Mutating a minibinder against a Listeria grayi GAF domain-containing protein

Target sequence, possibly a single domain of the full protein: MVDINRGRRSIILCVNDIQLHLDNLREDIQIDFISIATTRTAFEQVRNIQWYFVSGNTNNLYKNIRLQIGRGLGGIVWRTGRTHEENDIQAKKAKLLTYPIARSEKLTYVYGIPLQKEDQVIGVLLAGNRTNRTLSIEEKQRIDNYVNQLEQLIEVWIKHASDE

Starting binder, 70 residues: SLYDLLLDALSDLADMIIDNPEDPELIDELFDLIDRFADDPEARDAIFEFFRRYGDRPFVRRARRRFLAR

This is the structural model for those sequences.
Amino acid sequence: MVDINRGRRSIILCVNDIQLHLDNLREDIQIDFISIATTRTAFEQVRNIQWYFVSGNTNNLYKNIRLQIGRGLGGIVWRTGRTHEENDIQAKKAKLLTYPIARSEKLTYVYGIPLQKEDQVIGVLLAGNRTNRTLSIEEKQRIDNYVNQLEQLIEVWIKHASDE
Amino acid sequence: SLYDLLLDALSDLADMIIDNPEDPELIDELFDLIDRFADDPEARDAIFEFFRRYGDRPFVRRARRRFLAR
């Protein structure tokens, strides 16, 4: 009982903090869309990777997307542990068909960044524009300022999910 | 190929609709995807194969009628 009540309150605070950081980042760099893909599965085996947090979305289709490691925008970042940047996605038929988040949110430019703990990917941060506007070096550095805190919050969020 | 990629994407959407029946956003996304590829000859083959595979479902019948009325 006490652990359940403490855990529920801690999850709410963590979710609110993650969302606040995404909203602040989106405004800070004036980008159309920010999201995080992650998992609620215990660290034993990563399953059910989904876009759990979004800012600037135009619909709720992201809730239905299931990521596969190595496939699609988020899956590639998750598999490689490396940033991934693409532009002109709406003009590339194969990318539209394999990047459902870019299709549903009409993203033309994307910048995906791994969220990591101790050499393991625990999430993917995606920044996207509905135009061909890319991120400058300064804007990418501002994203980096958020990454460390987001990694900490996501780790806490996963631990609470796996305890339940 | 474009055929395989589109057929896979349409099938994934259909499976999502089956799991969330009559969700208007999912159904609209299916219609939009078909519309975006309707004029590409290789894509049309994939769209017809998709209709064949899922054909008895009401949302697929609606998609087929909408596609043929173009």

The site is mostly helical, and the binder meets it with two helices. On the first, binder Leu2, Leu5 and Leu6 lie against a patch formed by target Lys93, Ala94 and Leu97, while Met16 reaches target Asn64. The second runs from target Asn60 and Leu61, past Arg103, to Gln90 and Lys93.

All structures here are computed, and every gain, loss or neutral effect is likewise an estimate rather than a measurement. Each candidate is made from the baseline, the best design so far, and compared with it.

Candidate 1. Leu5→Phe and Glu25→Gln alter both helices. Binder Leu5 touches target Ala94 and Leu97, while Glu25 hydrogen-bonds to the backbone of target Asn60 and rests against Asn60 and Leu61. The pair is flagged for a large predicted loss of affinity. No reliable binding arrangement emerges. The ring may crowd its neighbors, or the neutral amide may be a poor substitute for the carboxylate.

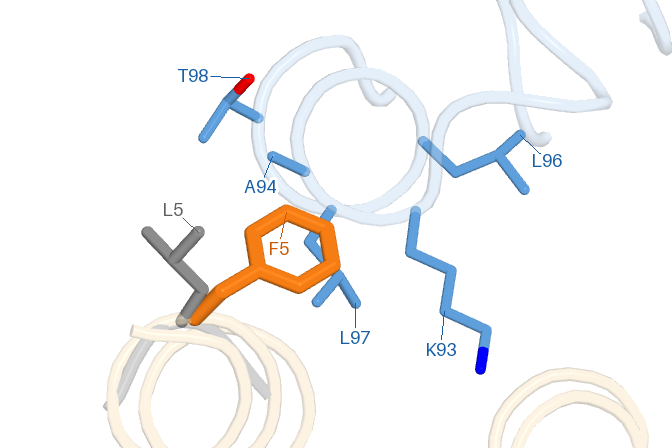
Leu5→Phe, overlaid on the baseline pose near target Ala94 and Leu97, with the old side chain gray, the new one orange and target residues blue. In every panel, a dashed line is a polar contact in that particular model; the text follows the consensus of the predictions, so the two can differ.

Candidate 2. Glu25→Ile and Glu29→Asp replace the binder's hydrogen-bonding partner for target Asn60 and a glutamate that touches target Leu61 and forms a salt bridge with Arg103. Introduce both and the result is a steep decline in predicted binding. The binder's placement becomes uncertain. Isoleucine has no polar side-chain group and aspartate has less reach, so either could be responsible.

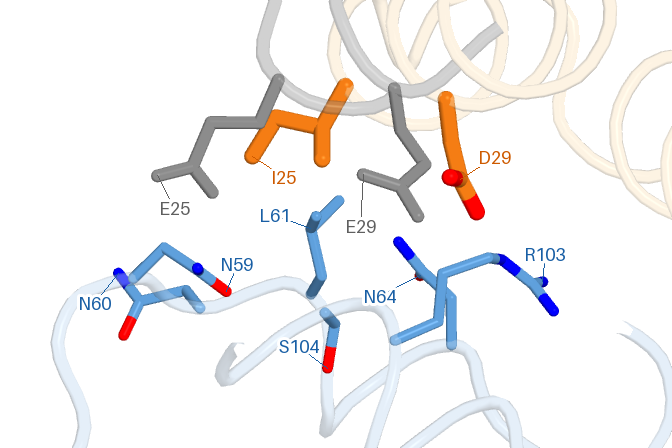
Glu25→Ile and Glu29→Asp near target Asn60, Leu61 and Arg103.

Candidate 3. Glu25→Arg reverses the charge of the binder residue beside target Asn60 and Leu61. With it included, the binder is expected to fall far short of the baseline. It finds no dependable pose. Arginine's side chain donates hydrogen bonds where glutamate's accepts them, which suggests that this target loop needs a well-placed acceptor.

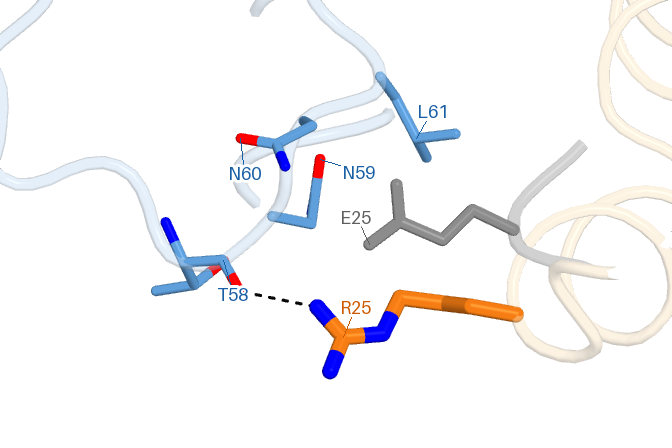
Glu25→Arg beside target Asn59, Asn60 and Leu61.

Candidate 4. Glu29→Phe puts an aromatic ring where the binder meets target Leu61 and pairs with Arg103. The prediction flags a large affinity loss. The complex is too uncertain to assign contacts. In this sequence, the ring apparently does not make up for the salt bridge.

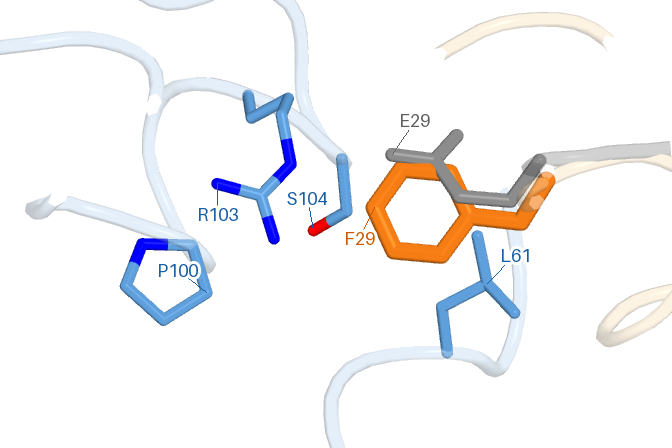
Glu29→Phe among target Leu61, Pro100, Arg103 and Ser104.

Candidate 5. Leu5→Ile and Leu6→Phe change two binder leucines that touch target Leu97, the first also touching Ala94. Make these changes and computed binding drops sharply. No pose is well supported. Both replacements are hydrophobic, so shape may be the problem, whether isoleucine's branching near the backbone or phenylalanine's bulk.

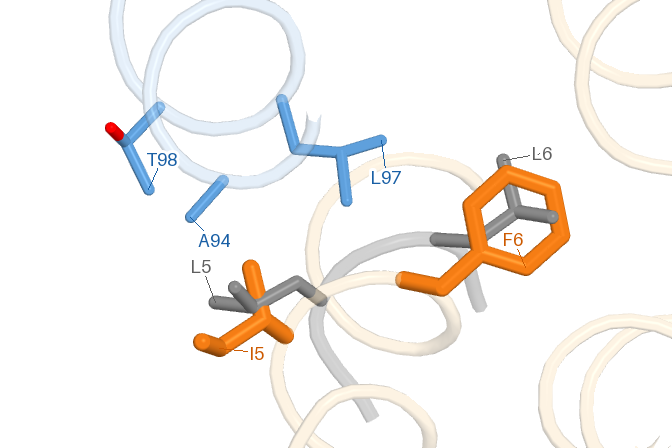
Leu5→Ile and Leu6→Phe facing target Ala94, Leu97 and Thr98.

Candidate 6. Leu5→Trp and Leu26→Tyr enlarge the binder side chains against target Ala94 and Leu97 and against target Leu61 and Asn64, respectively. Carrying both, the binder is predicted to trail the baseline badly. It cannot be placed with confidence. Either ring could hold the helices away from the target.

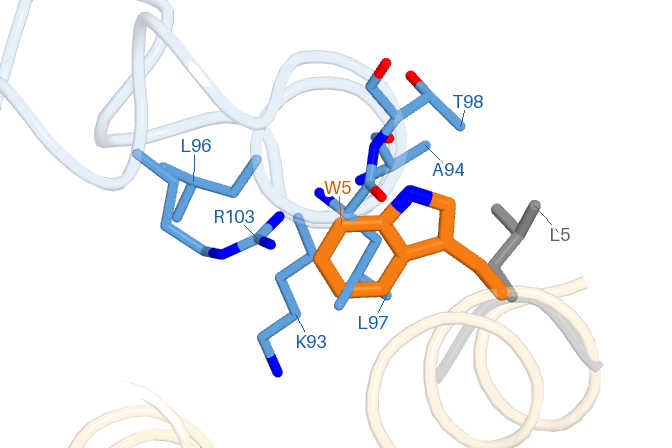
Leu5→Trp, overlaid on the baseline pose near target Ala94, Leu97 and Thr98.

Candidate 7. Arg36→Ala shortens the binder residue that hydrogen-bonds to target Gln90. The flag here is for a large loss of modelled affinity. The pose is no longer well defined. Alanine can neither reach Gln90 nor offer a side-chain hydrogen bond, so this contact probably anchors the end of the second helix.

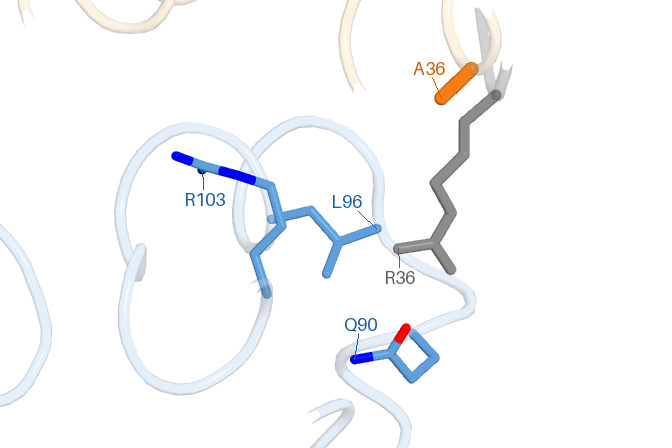
Arg36→Ala near target Gln90, Leu96 and Arg103.

Candidate 8. Leu26→Asn and Phe37→Met replace a binder leucine against target Leu61 and Asn64 and a ring against target Lys93 and Leu97. Introduce the two and predicted binding declines severely. No convincing complex forms. A polar amide may suit Leu61 poorly, or flexible methionine may fail to replace the ring's flat face.

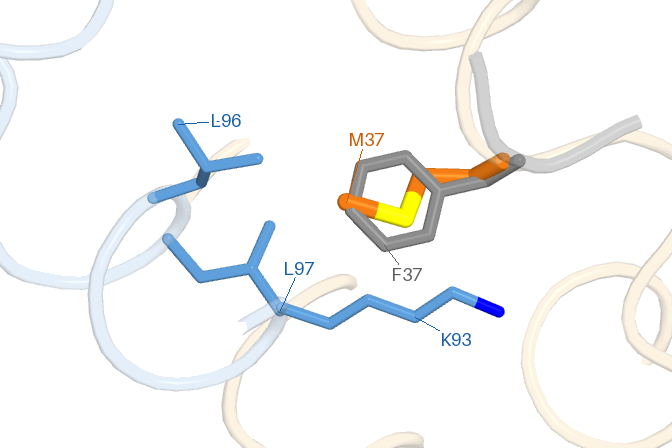
Phe37→Met beside target Lys93, Leu96 and Leu97.

Candidate 9. Asp40→Ser removes the charge from a binder loop residue that forms a salt bridge with target Lys93. With serine there, the binder is expected to track the baseline closely. Ser40 makes no lasting target contact, and binder Glu25 now also touches target Asn59. The salt bridge seems dispensable, perhaps because water competes for charges at an interface's edge. The mutation is not kept.

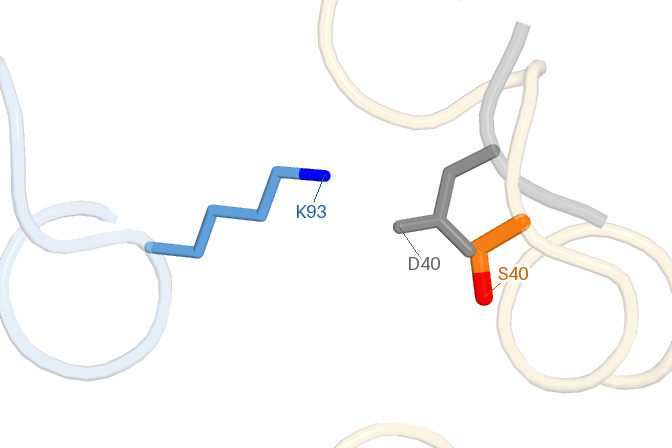
Asp40→Ser near target Lys93.

Candidate 10. Leu26→Phe and Phe37→Trp add bulk to the binder where it touches target Leu61 and Asn64 and target Lys93 and Leu97. This combination is flagged for a major predicted loss. The binder has no clear resting place. Crowding is plausible at either position, but the two effects cannot be separated.

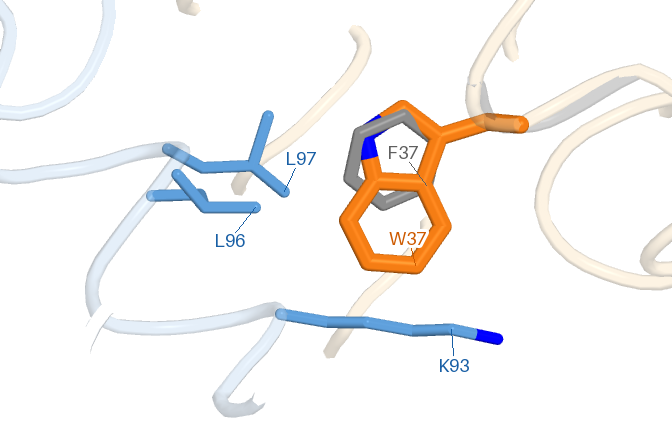
Phe37→Trp, overlaid on the baseline pose near target Lys93, Leu96 and Leu97.

Candidate 11. Glu29→Asp, now alone, keeps the binder's negative charge beside target Leu61 and Arg103 but removes a methylene group. Introduce it and computed binding falls steeply. The pose is unreliable. Aspartate is probably too short to serve both target residues. This mutation could explain candidate 2 by itself, leaving the effect of Ile25 unknown.

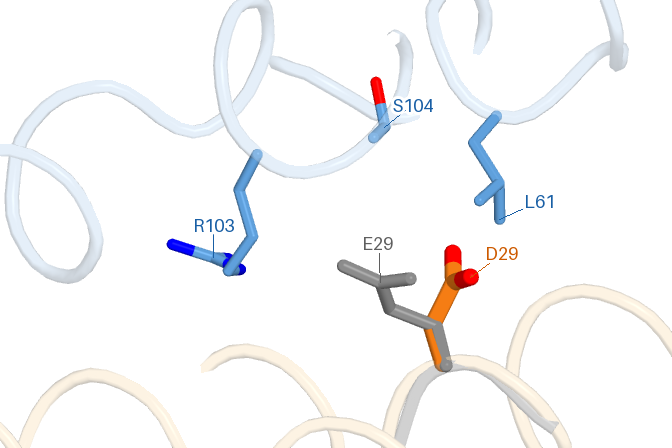
Glu29→Asp, overlaid on the baseline pose near target Leu61, Arg103 and Ser104.

Candidate 12. Asp35→Lys reverses a charge on the binder's second helix, at a position with no persistent target contact. With it included, the binder is predicted to outbind the baseline. Lys35 also stays clear of the target, while binder Glu25 gains a contact with target Asn59. That contact brought no gain in candidate 9, so the contacts do not explain the result. Lysine may instead stabilize this acidic helix. Lys35 enters the baseline.

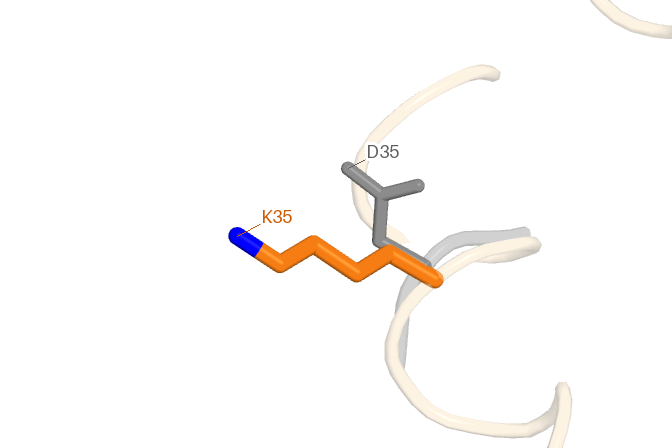
Asp35→Lys, with no target residue close enough to be drawn.

Candidate 13. Glu29→Trp exchanges the binder glutamate that touches target Leu61 and pairs with Arg103 for the largest aromatic side chain. The prediction flags a large affinity gain. Trp29 lies against target Leu61, Ile65, Pro100, Arg103 and Ser104, while binder Leu33 loses a contact with target Leu97. The indole appears to fill a partly hydrophobic hollow, burying enough surface to outweigh the lost salt bridge, as phenylalanine did not in candidate 4. Trp29 joins Lys35 in the baseline.

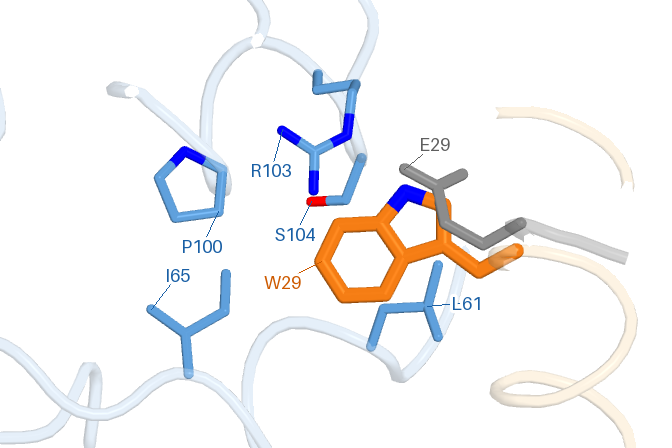
Glu29→Trp among target Leu61, Ile65, Pro100, Arg103 and Ser104.

Candidate 14. Met16→Asp changes the first-helix binder residue that rests against target Asn64. Make this substitution and predicted binding declines sharply. No trustworthy pose remains. Although asparagine is polar, this contact seems to need methionine's length and nonpolar surface, and a partly buried carboxylate would be costly to strip of water.

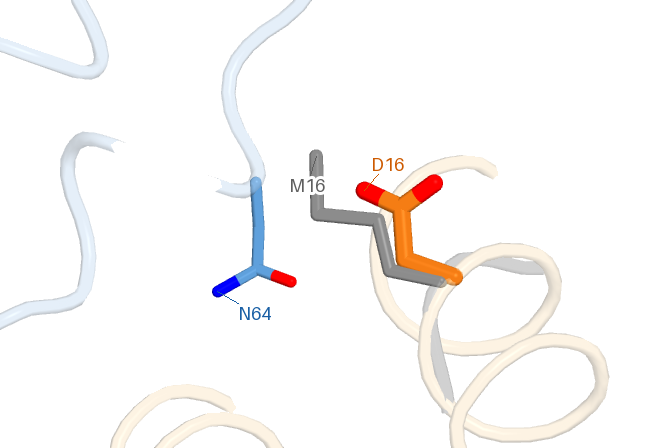
Met16→Asp, overlaid on the baseline pose near target Asn64.

Candidate 15. Leu33→Ala and Arg36→Met alter a binder leucine that now touches target Arg103 and the arginine that hydrogen-bonds to the backbone of target Gln90. With both present, the binder is expected to underperform the baseline by a wide margin. Its position is unresolved. Losing the hydrogen bond would fit candidate 7, though a gap left by Ala33 may also matter.

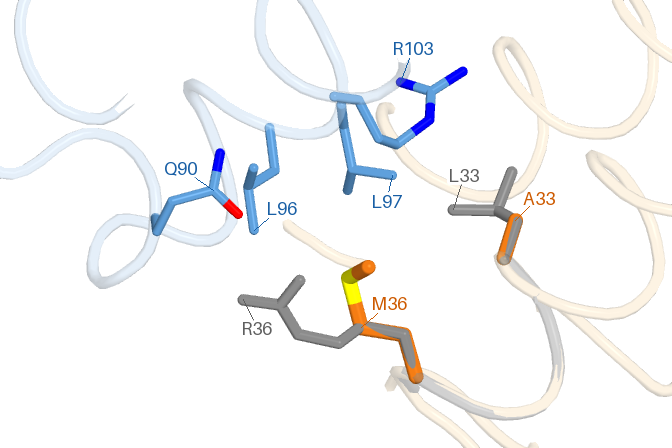
Leu33→Ala and Arg36→Met, overlaid on the baseline pose near target Gln90, Leu97 and Arg103.

Candidate 16. Leu33→Tyr enlarges the binder side chain against target Arg103. It is flagged for a large computed loss of affinity. The model settles on no credible complex. Tyrosine can stack with arginine, but this position, a helical turn from Trp29, probably lacks room for the ring.

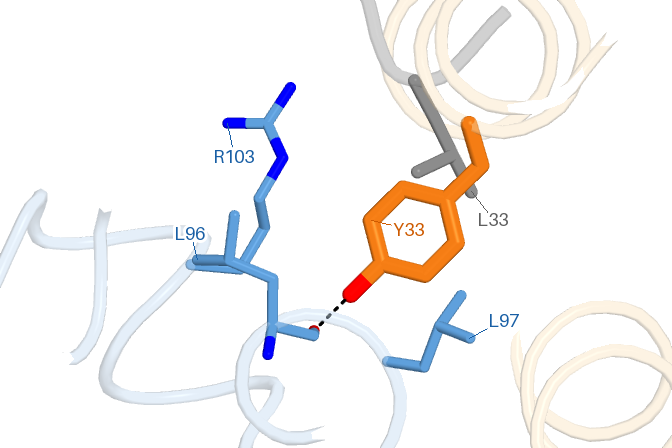
Leu33→Tyr near target Leu96, Leu97 and Arg103.

Candidate 17. Glu25→His replaces the binder residue that hydrogen-bonds to the Asn60 backbone and touches Leu61 on the target. Introduce it and modelled binding drops steeply. The pose becomes doubtful. Histidine can accept a hydrogen bond, so this result and candidate 3 together suggest that glutamate's charge or geometry matters too.

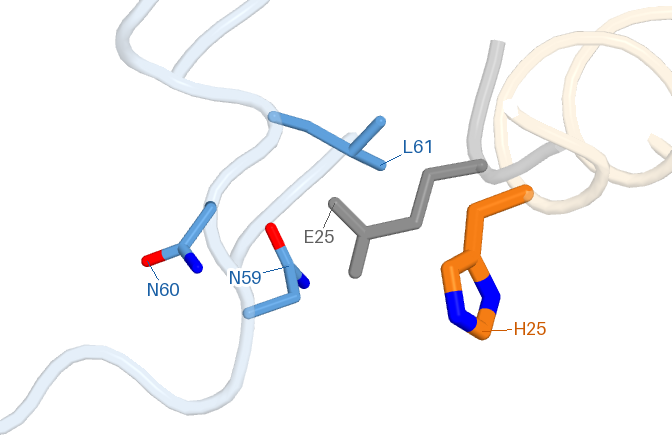
Glu25→His beside target Asn59, Asn60 and Leu61.

Candidate 18. Trp29→Phe shrinks the binder ring lying among target Leu61, Ile65, Pro100, Arg103 and Ser104. With phenylalanine there, the binder is predicted to underperform the baseline. Phe29 keeps Leu61, Arg103 and Ser104 but misses Ile65 and Pro100, and binder Leu5 loses a contact with target Thr98. The smaller ring probably underfills the hollow. Unlike candidate 4, from which it differs only by Lys35, this sequence holds a pose, so context matters.

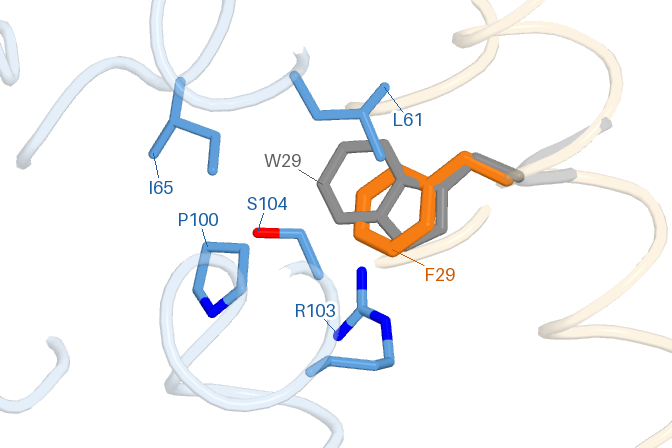
Trp29→Phe among target Leu61, Ile65, Pro100, Arg103 and Ser104.

Candidate 19. Leu6→Met and Phe37→Tyr change two binder residues that touch target Leu97, the second also touching Lys93. The pair is flagged for a predicted affinity gain. Both keep those contacts, and Tyr37 adds a hydrogen bond to the Lys93 backbone. Elsewhere, binder Leu2 reaches target Ala94, binder Asp8 forms a salt bridge with target Arg71, and binder Leu33 leaves target Arg103. The hydroxyl plausibly helps by adding a bond while preserving the ring, but neither mutation is tested alone. Both are kept.

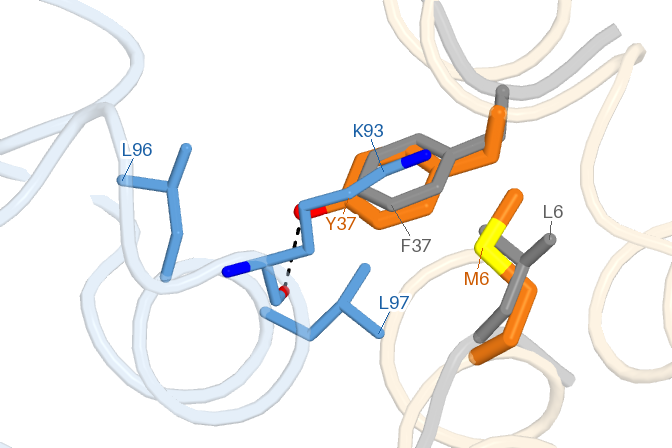
Leu6→Met and Phe37→Tyr near target Lys93, Leu96 and Leu97.

Candidate 19 is the best design overall, carrying Leu6→Met, Glu29→Trp, Asp35→Lys and Phe37→Tyr. Its modelled interface is confident, and it is predicted to bind far better than the starting binder.

Final sequence: SLYDLMLDALSDLADMIIDNPEDPELIDWLFDLIKRYADDPEARDAIFEFFRRYGDRPFVRRARRRFLAR

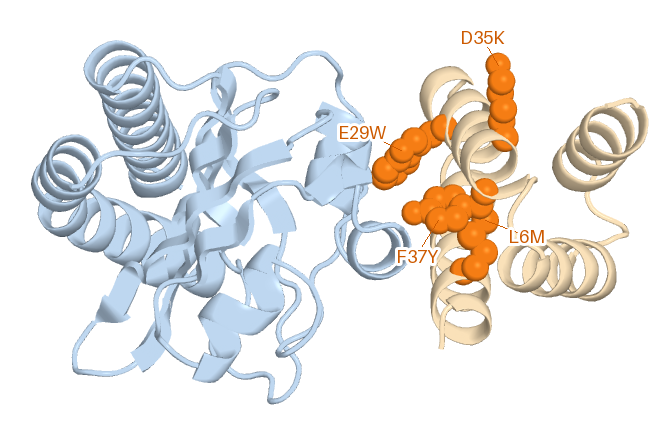
The final complex, with the target pale blue, the binder pale orange and side chains that differ from the start as orange spheres.

For this target, the predictions favor a large aromatic side chain at binder position 29, with tryptophan best at reaching target Leu61, Ile65, Pro100 and Ser104. Around target Leu97, they favor binder Leu5, Met6 and Ala9 together with Tyr37, which also bonds to the target's Lys93 backbone, although Met6 and Tyr37 are supported only as a pair. Binder Met16 and Leu26 supply nonpolar contact near target Asn64 and Leu61.

The favored polar anchors are binder Glu25 at the target's Asn60 backbone and binder Arg36 at target Gln90. Lysine is preferred to aspartate at binder position 35, away from the target, while the Asp40 salt bridge appears optional.

The predictions argue against aspartate at binder position 16 or 29, arginine or histidine at 25, tyrosine at 33 and alanine at 36. Aromatic rings at 5, 6 or 26 and tryptophan at 37 also call for caution, though each is seen only alongside another mutation.